Mutating a helical minibinder against an actinomycete globin

The starting design was an 87-residue minibinder that lay against its target, a globin from Actinomycetes, using its third and fourth helices and the loop between them.

Target sequence: MYEAIGGEPALRELVDDFYAKVLADPLLRPVFVNFTEQHLDHVVVWLAEVFGGPARFTEQLGGHLHILQAHHDLGITEEQRARWAELMAESARVTLPADEHLQDSFNRYIRWGTEIARDVSAPGEPYPTEAGDVPRWEWP

Starting binder: SAADIRQDIRILDRLYDLSKQIIAAGDDAEKREALAAKMEAAIERLKDPSVKFHYRFMLKRLRRGDPGLEDIAEDERKMLINWLRRQ

Here is the predicted structure of the unmutated complex.
Amino acid sequence: MYEAIGGEPALRELVDDFYAKVLADPLLRPVFVNFTEQHLDHVVVWLAEVFGGPARFTEQLGGHLHILQAHHDLGITEEQRARWAELMAESARVTLPADEHLQDSFNRYIRWGTEIARDVSAPGEPYPTEAGDVPRWEWP
Amino acid sequence: SAADIRQDIRILDRLYDLSKQIIAAGDDAEKREALAAKMEAAIERLKDPSVKFHYRFMLKRLRRGDPGLEDIAEDERKMLINWLRRQ
């Protein structure tokens, strides 16, 4: 899937376009306004690995456990999750290849991944102490 | 080990089938909880941390009755089987 997306350059365009939308969104802006360029770079590296690219998040950025711990106790609401996924889908439509199967597979990953982030962030959820590897999202 | 991977694939197939049964049980709370308890026991038999992590959250969503879980459960099963086979 990573190659079909257009690799890291395409994912960089996606993340840059997405972040501009997030900063313009009244619901999401307060959560993301202080994100640095390094945070955006980490999102690109994460998505690259998820879609079958280089395992740089696992090797250099603390792996799946670290990202789960970063979401702990954030209290992500379903409204925030859905808006985030909607904006990402909009950015994918304009920055990634127009292929219908690629777009559908990407959006299915985003729904799946954001529901995990919401659930891990819920108040009362135990602090994560173990996780498997970074998920690898493949398509037929 | 290869034996552990093969066992986890068999358990994953059962977990997917239990997920579909819980969804199909609808508003039958007694049936849903009986199936959820079986699913929880099967999850604890998994060796692979990634598969165990993901199915623990899937069970929470199934107990909650979150909408649209059929497609998500199918995608998750495909992703986790492929991941196990690459180990």

Binder helix 3 ran past target H64, W112 and D119, while helix 4 crossed target R108, R111 and W112 and reached the loop around target P135. The structures and binding effects described here all come from prediction, and none was measured. Every mutation is in the binder, and each variant was built on and compared with the working design, meaning the best one so far.

H54I/F57Y/R86K was predicted to be very helpful and became the working design. Binder I54 kept the histidine's packing against target W112 and also reached P135. Y57 lay against target D119, V120 and E125 as the phenylalanine had, while adding a hydrogen bond to E125, and K86 preserved the salt bridge to target E138. Extra nonpolar contact and a well-placed hydroxyl both plausibly helped, though their shares cannot be separated.

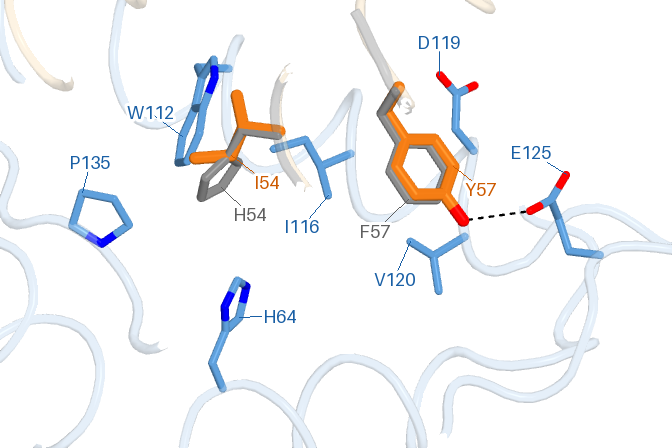
F57Y and H54I near target W112, E125 and P135, with old side chains in gray, new ones in orange and target residues in blue. Only one of the repeated predictions is pictured each time, with dashes for its possible hydrogen bonds; only those that persist from model to model count as bonds in the text.

With I54V/I72L/D75Q, predicted binding was much weaker. The shorter V54 no longer reached target P135, and L72 packed against target W112 instead of R111. Q75 still touched target R108 and W137, but a neutral amide cannot form the aspartate's salt bridge to R108. That lost charge pair is one likely cost.

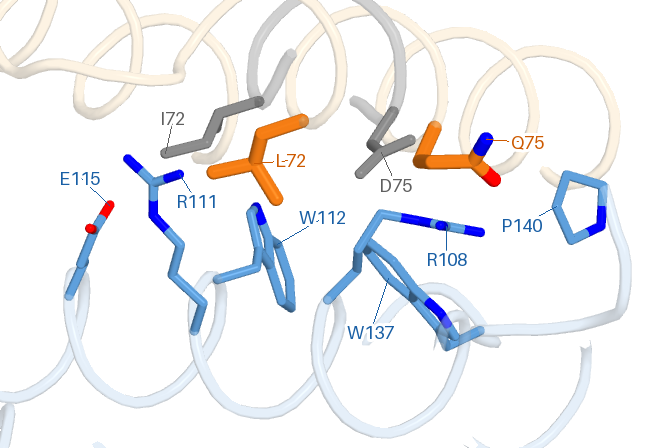
D75Q and I72L beside target R108, R111, W112 and W137.

S50R/D75K was far inferior by the score. The binder took a different pose, with R50 near target L23, R29 and F35, and K75 had no stable contact. The small serine had hydrogen-bonded to the backbone of target D133, where arginine may not fit, and lysine at 75 would have faced the like charge of target R108. Either could have displaced the binder.

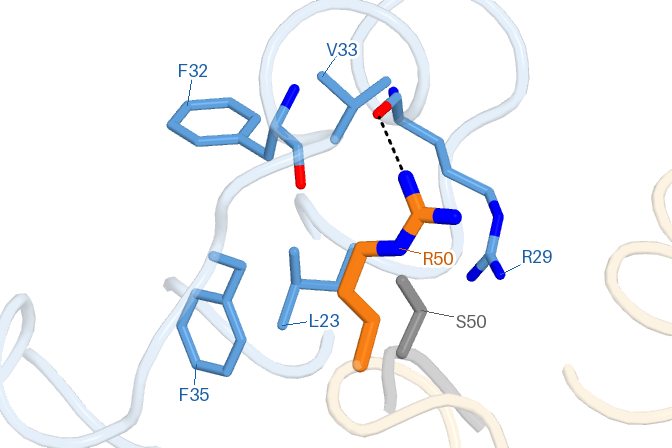
S50R near target L23, R29 and F35, with the old binder superimposed on the new pose.

L12I/F53V improved predicted binding and was carried forward. Binder position 12, in helix 1, made no steady target contact with either residue. F53 had packed against target H64 and L68, whereas V53 only grazed L68 and E130. Binder I54 lost target P135, but S50 gained hydrogen bonds to target H64 and the G132 backbone, and P49 reached target A131. Removing the ring may have let this end of helix 3 settle more snugly.

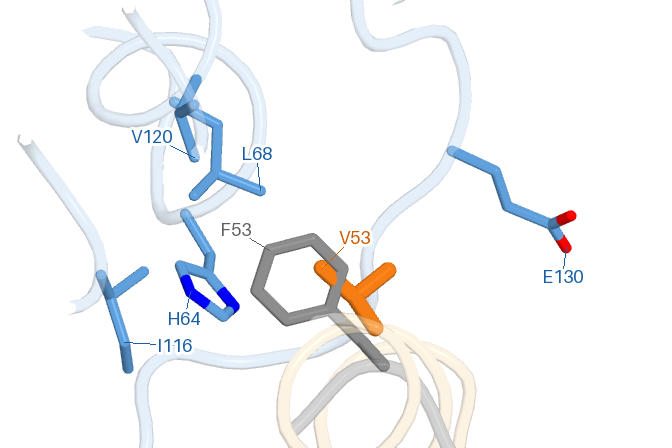
F53V with target H64, L68 and E130.

A34E/Y57N/M79F was predicted to be very harmful. No reliable pose emerged, so only the old contacts offer clues. Binder A34, in helix 2, had been away from the interface, but Y57 had covered target D119, V120 and E125, and M79 had nestled among target W112, P135, R136 and W137. Asparagine offers much less surface than tyrosine, and a rigid phenyl ring may not follow the path of a flexible methionine.

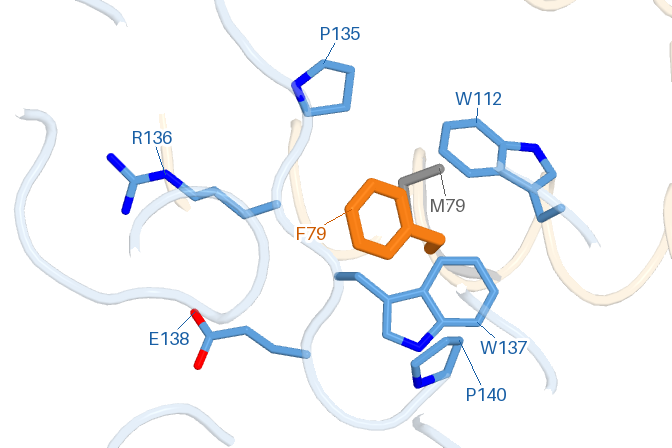
M79F among target W112, P135 and W137, with the variant overlaid on the earlier design's pose.

M58L/E76Q was superior by the score and became the working design. Neither methionine nor leucine at binder position 58 steadily touched the target. Q76 kept the hydrogen bond to target W112 but no longer packed against it, while binder I72 now did. A neutral amide may be cheaper to bury beside tryptophan than a carboxylate, although the contacts do little to explain the gain.

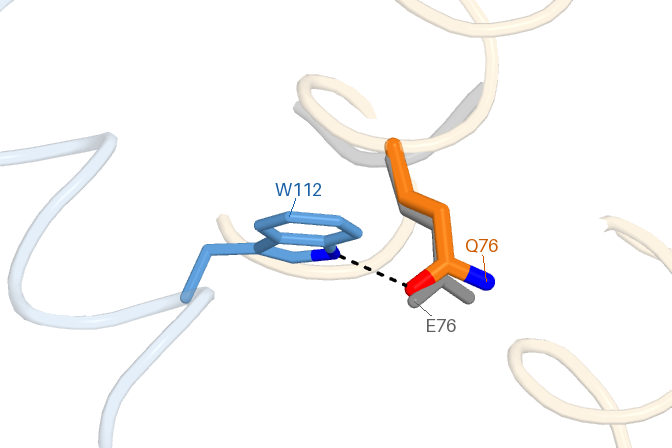
E76Q next to target W112.

For P49F/N82Y, predicted binding was greatly reduced, and the binder could not be placed with confidence. P49, in helix 3, had rested against target E130, A131 and G132, while N82, in helix 4, had only brushed target E138. Both replacements were bulky aromatics, and either might have crowded the target's loop.

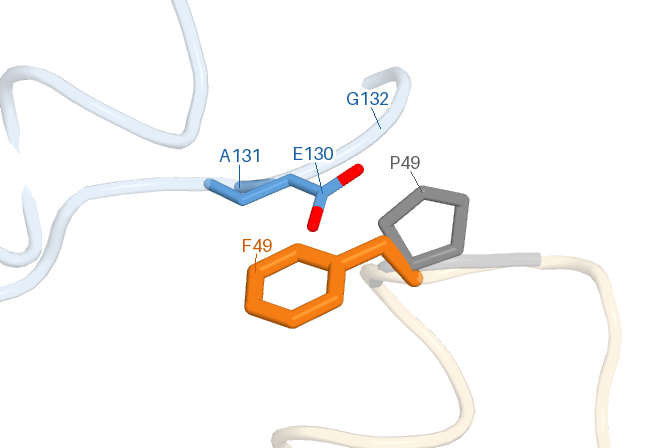
P49F by target E130, A131 and G132, with the variant placed in the earlier design's pose.

Y57H/N82K was also far inferior by the score. Binder H57 still packed against target D119 and V120 but lost all contact with E125, presumably because it is shorter. K82 gained contact with target E138 and a hydrogen bond to the W139 backbone, yet binder K78 and M79 lost target P140, and S50 lost P135. The new contacts apparently did not cover the losses.

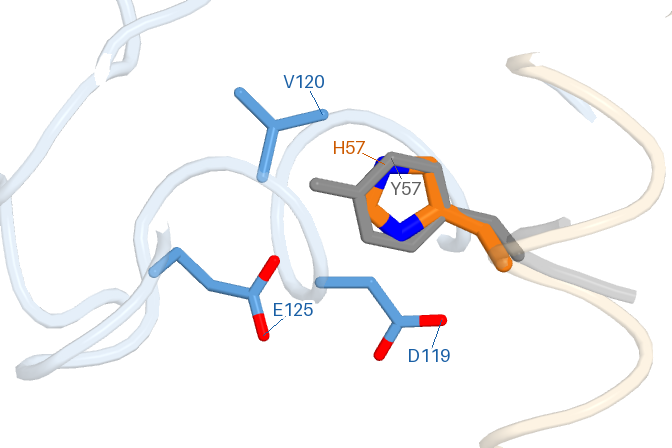
Y57H with target D119, V120 and E125.

P49A/P67G was predicted to be harmful. Binder A49 kept only target A131 from the proline's patch, and G67, in the connecting loop, gave up a faint contact with target R111. Binder R61 also lost its salt bridge to target E115. Prolines restrict the backbone, so removing these two may have cost rigidity as well as contact.

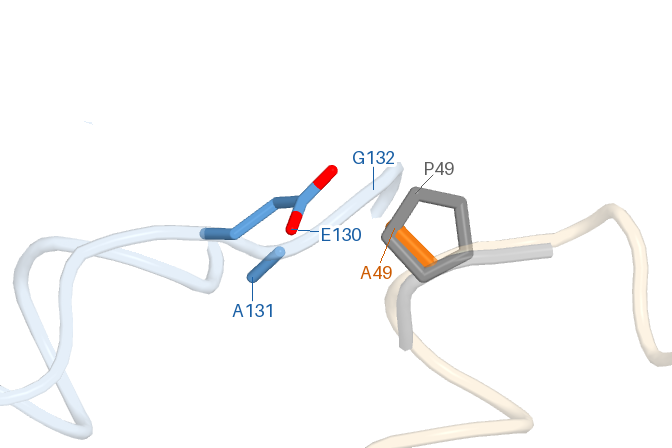
P49A facing target E130, A131 and G132.

Y57N/Q76F/K86S left predicted binding much weaker, with no dependable pose. It removed the groups that had bonded binder Y57 to target E125, Q76 to target W112 and K86 to target E138. Asparagine at 57 had now appeared twice without a convincing complex, though always alongside other mutations.

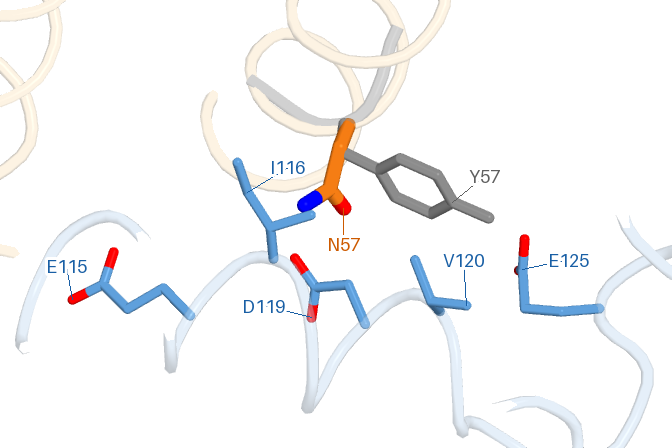
Y57N near target D119, V120 and E125, with the variant overlaid on the earlier design's pose.

R64Q/L80I was predicted to be very harmful. Binder R64 had formed a salt bridge with target D119, despite the nearby positive charge of R118, and L80 had packed against target P135. Neither replacement held a steady contact, and the bridge from binder D66 to target R118 disappeared too. Glutamine lacks arginine's charge and reach, while isoleucine branches closer to the backbone than leucine, which could explain both direct losses.

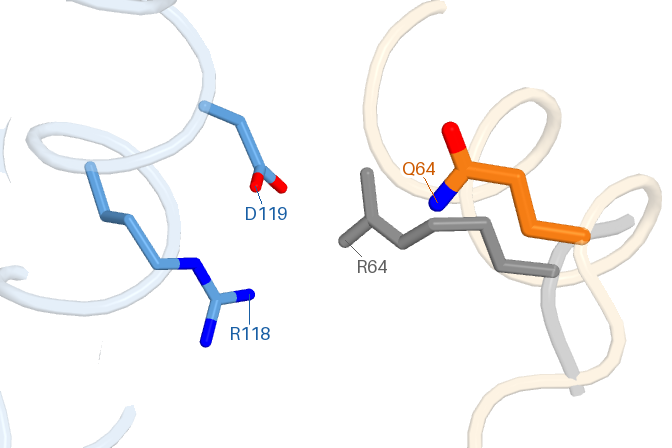
R64Q beside target R118 and D119.

Y57D/W83D/K86H sharply reduced predicted binding and gave no trustworthy pose. Binder W83 had spread across target D133, V134, P135 and R136, a surface aspartate could not cover. In the old pose, D57 would have sat near the acidic target D119 and E125, and D83 near D133, probably causing repulsion. Mostly neutral H86 would also be a poor salt-bridge partner for target E138.

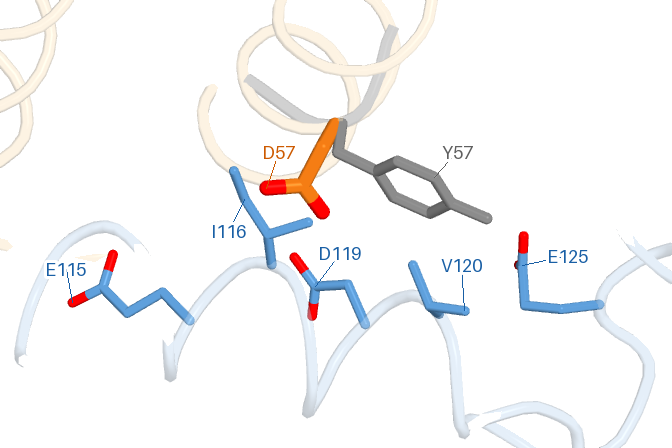
Y57D near target D119 and E125, with the variant set in the earlier design's pose.

D66A/P67V was inferior by the score. In the binder's loop, A66 lost the salt bridge to target R118, while V67 grazed target R111 much as proline had. As with P49A/P67G, binder R61 lost target E115 and I72 lost target W112, which hints that P67 helps hold the neighboring helices in position.

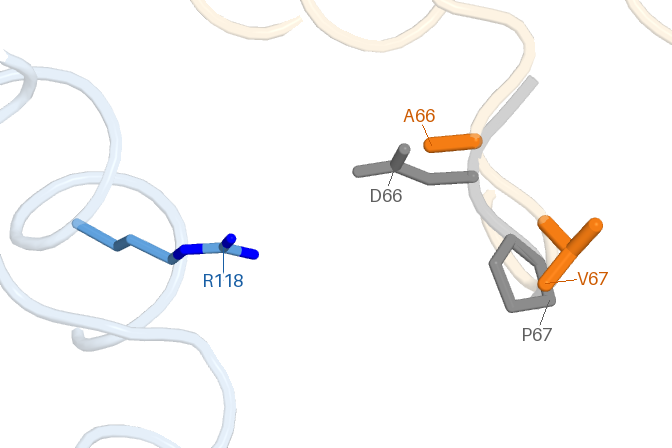
D66A and P67V with target R118.

With I54L/I72Y, predicted binding was weaker. Binder L54 packed against target W112 and I116 just as isoleucine had, while Y72 kept W112 and exchanged R111 for E115. The hydrogen bond from binder Y57 to target E125 and the bridge from D66 to target R118 both vanished, suggesting that the new shapes nudged the binder out of alignment.

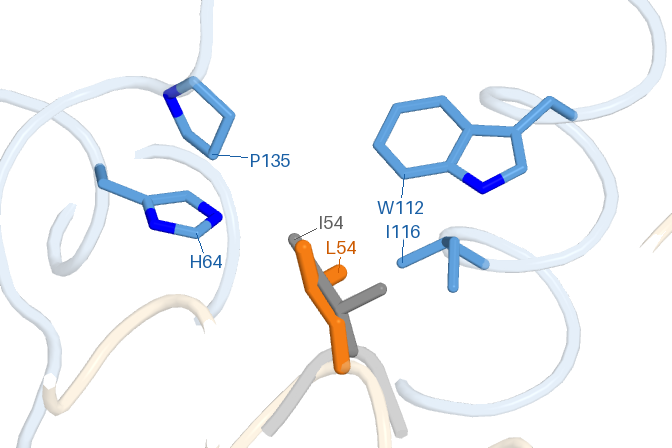
I54L against target W112 and I116.

Y57G/K86R was predicted to be very harmful, and no pose was convincing. Arginine at binder position 86 had paired with target E138 in the starting design, so G57 is the likelier cause. Glycine leaves no side chain for target D119, V120 and E125, and it tends to destabilize a helix.

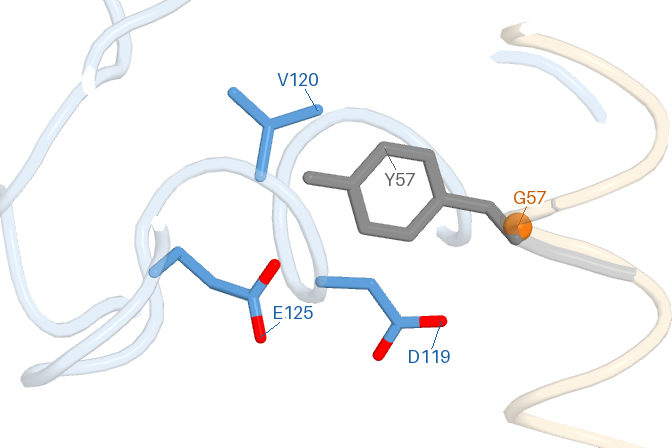
Y57G by target D119, V120 and E125, with the variant overlaid on the earlier design's pose.

I72L/M79V made predicted binding much weaker. Binder L72 retained target R111 and W112 and added E115, but V79 kept only target W137 and P140, losing W112, P135 and R136. Valine was probably too short to span this site, although I72L had appeared in an earlier inferior variant and cannot be cleared.

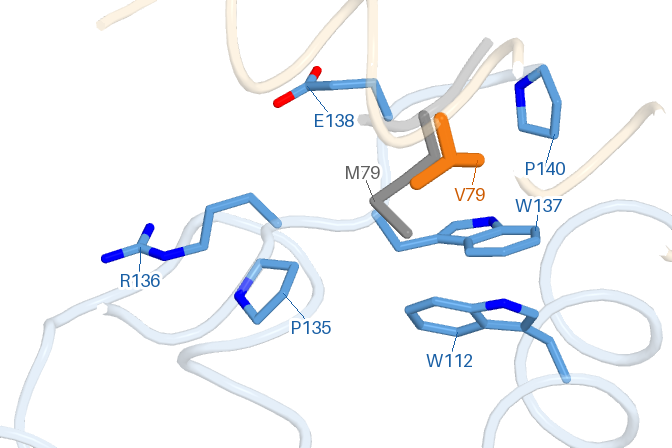
M79V among target W112, P135, W137 and P140.

I54Y/K78I was far inferior by the score. Binder Y54 kept target W112 and I116 and added packing and a hydrogen bond with H64, but binder P49 lost its whole patch on target E130, A131 and G132. I78 only skimmed target P140, where lysine had packed. The large ring may have levered the start of helix 3 away from the target.

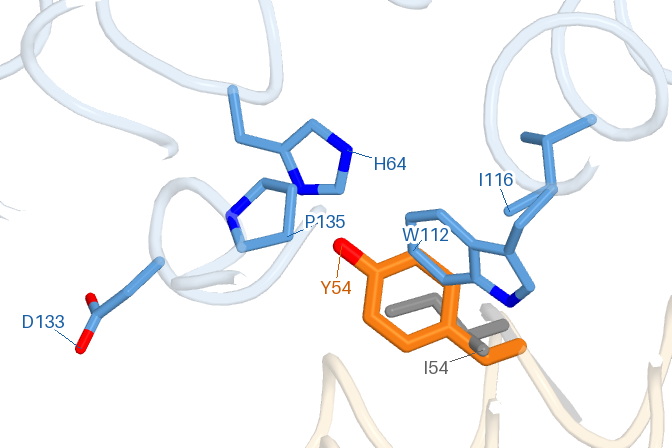
I54Y with target H64, W112 and I116.

P49L/V53L left predicted binding essentially unchanged and was not adopted. Binder L49 touched only target A131, while L53 packed against target L68 more firmly than valine had. A gain at one position may have offset a loss at the other, or both mutations may simply have been harmless.

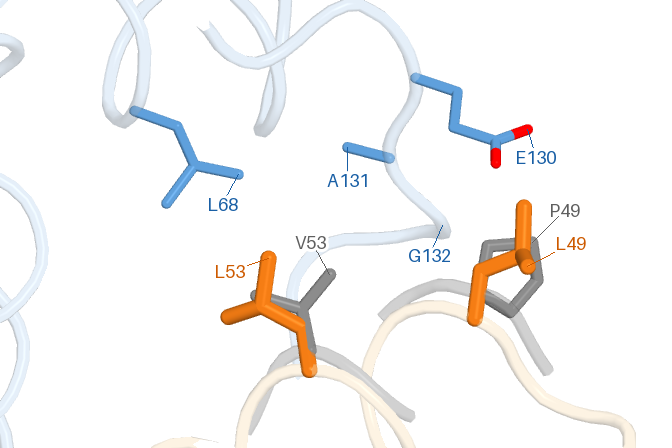
P49L and V53L near target L68, E130, A131 and G132.

The best design overall therefore carried L12I/F53V/H54I/F57Y/M58L/E76Q/R86K. It had a confidently modelled interface and was far superior to the start by the score.

Final binder: SAADIRQDIRIIDRLYDLSKQIIAAGDDAEKREALAAKMEAAIERLKDPSVKVIYRYLLKRLRRGDPGLEDIAEDQRKMLINWLRKQ

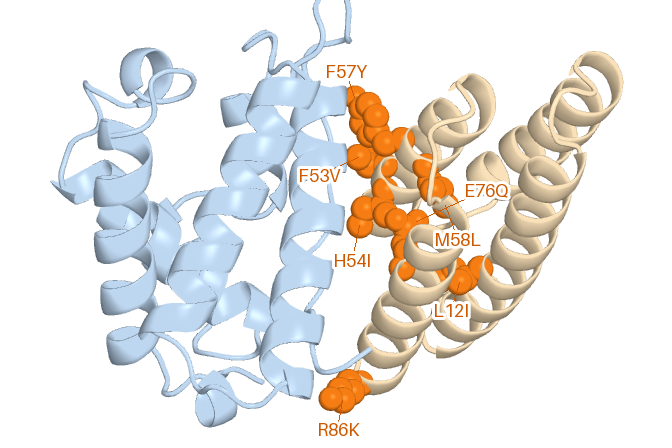
The whole final complex, with the target in pale blue, the binder in pale orange and the side chains that differ from the start as orange spheres.

The predictions favor a binder that fits closely around target W112 and the loop near P135, though every variant combined mutations, so individual preferences remain inferences. On the binder, that means isoleucine at 54 and 72, a long, flexible methionine at 79, leucine at 80 and a broad tryptophan at 83. They also favor tyrosine at 57, covering target V120 and bonding to E125, and glutamine at 76, bonding to target W112. Compact P49 and S50 suit the target loop around G132, with a modest aliphatic residue at binder position 53 and proline at 67.

Around this core, the predictions favor complementary charges: binder K60, R61 and R64 toward target E125, E115 and D119, binder D66 and D75 toward target R118 and R108, and binder K86 toward target E138. They argue against shrinking binder position 57 or 79, placing aromatic rings at 49, 54, 72 or 79 or arginine at 50, and neutralizing or reversing those charges.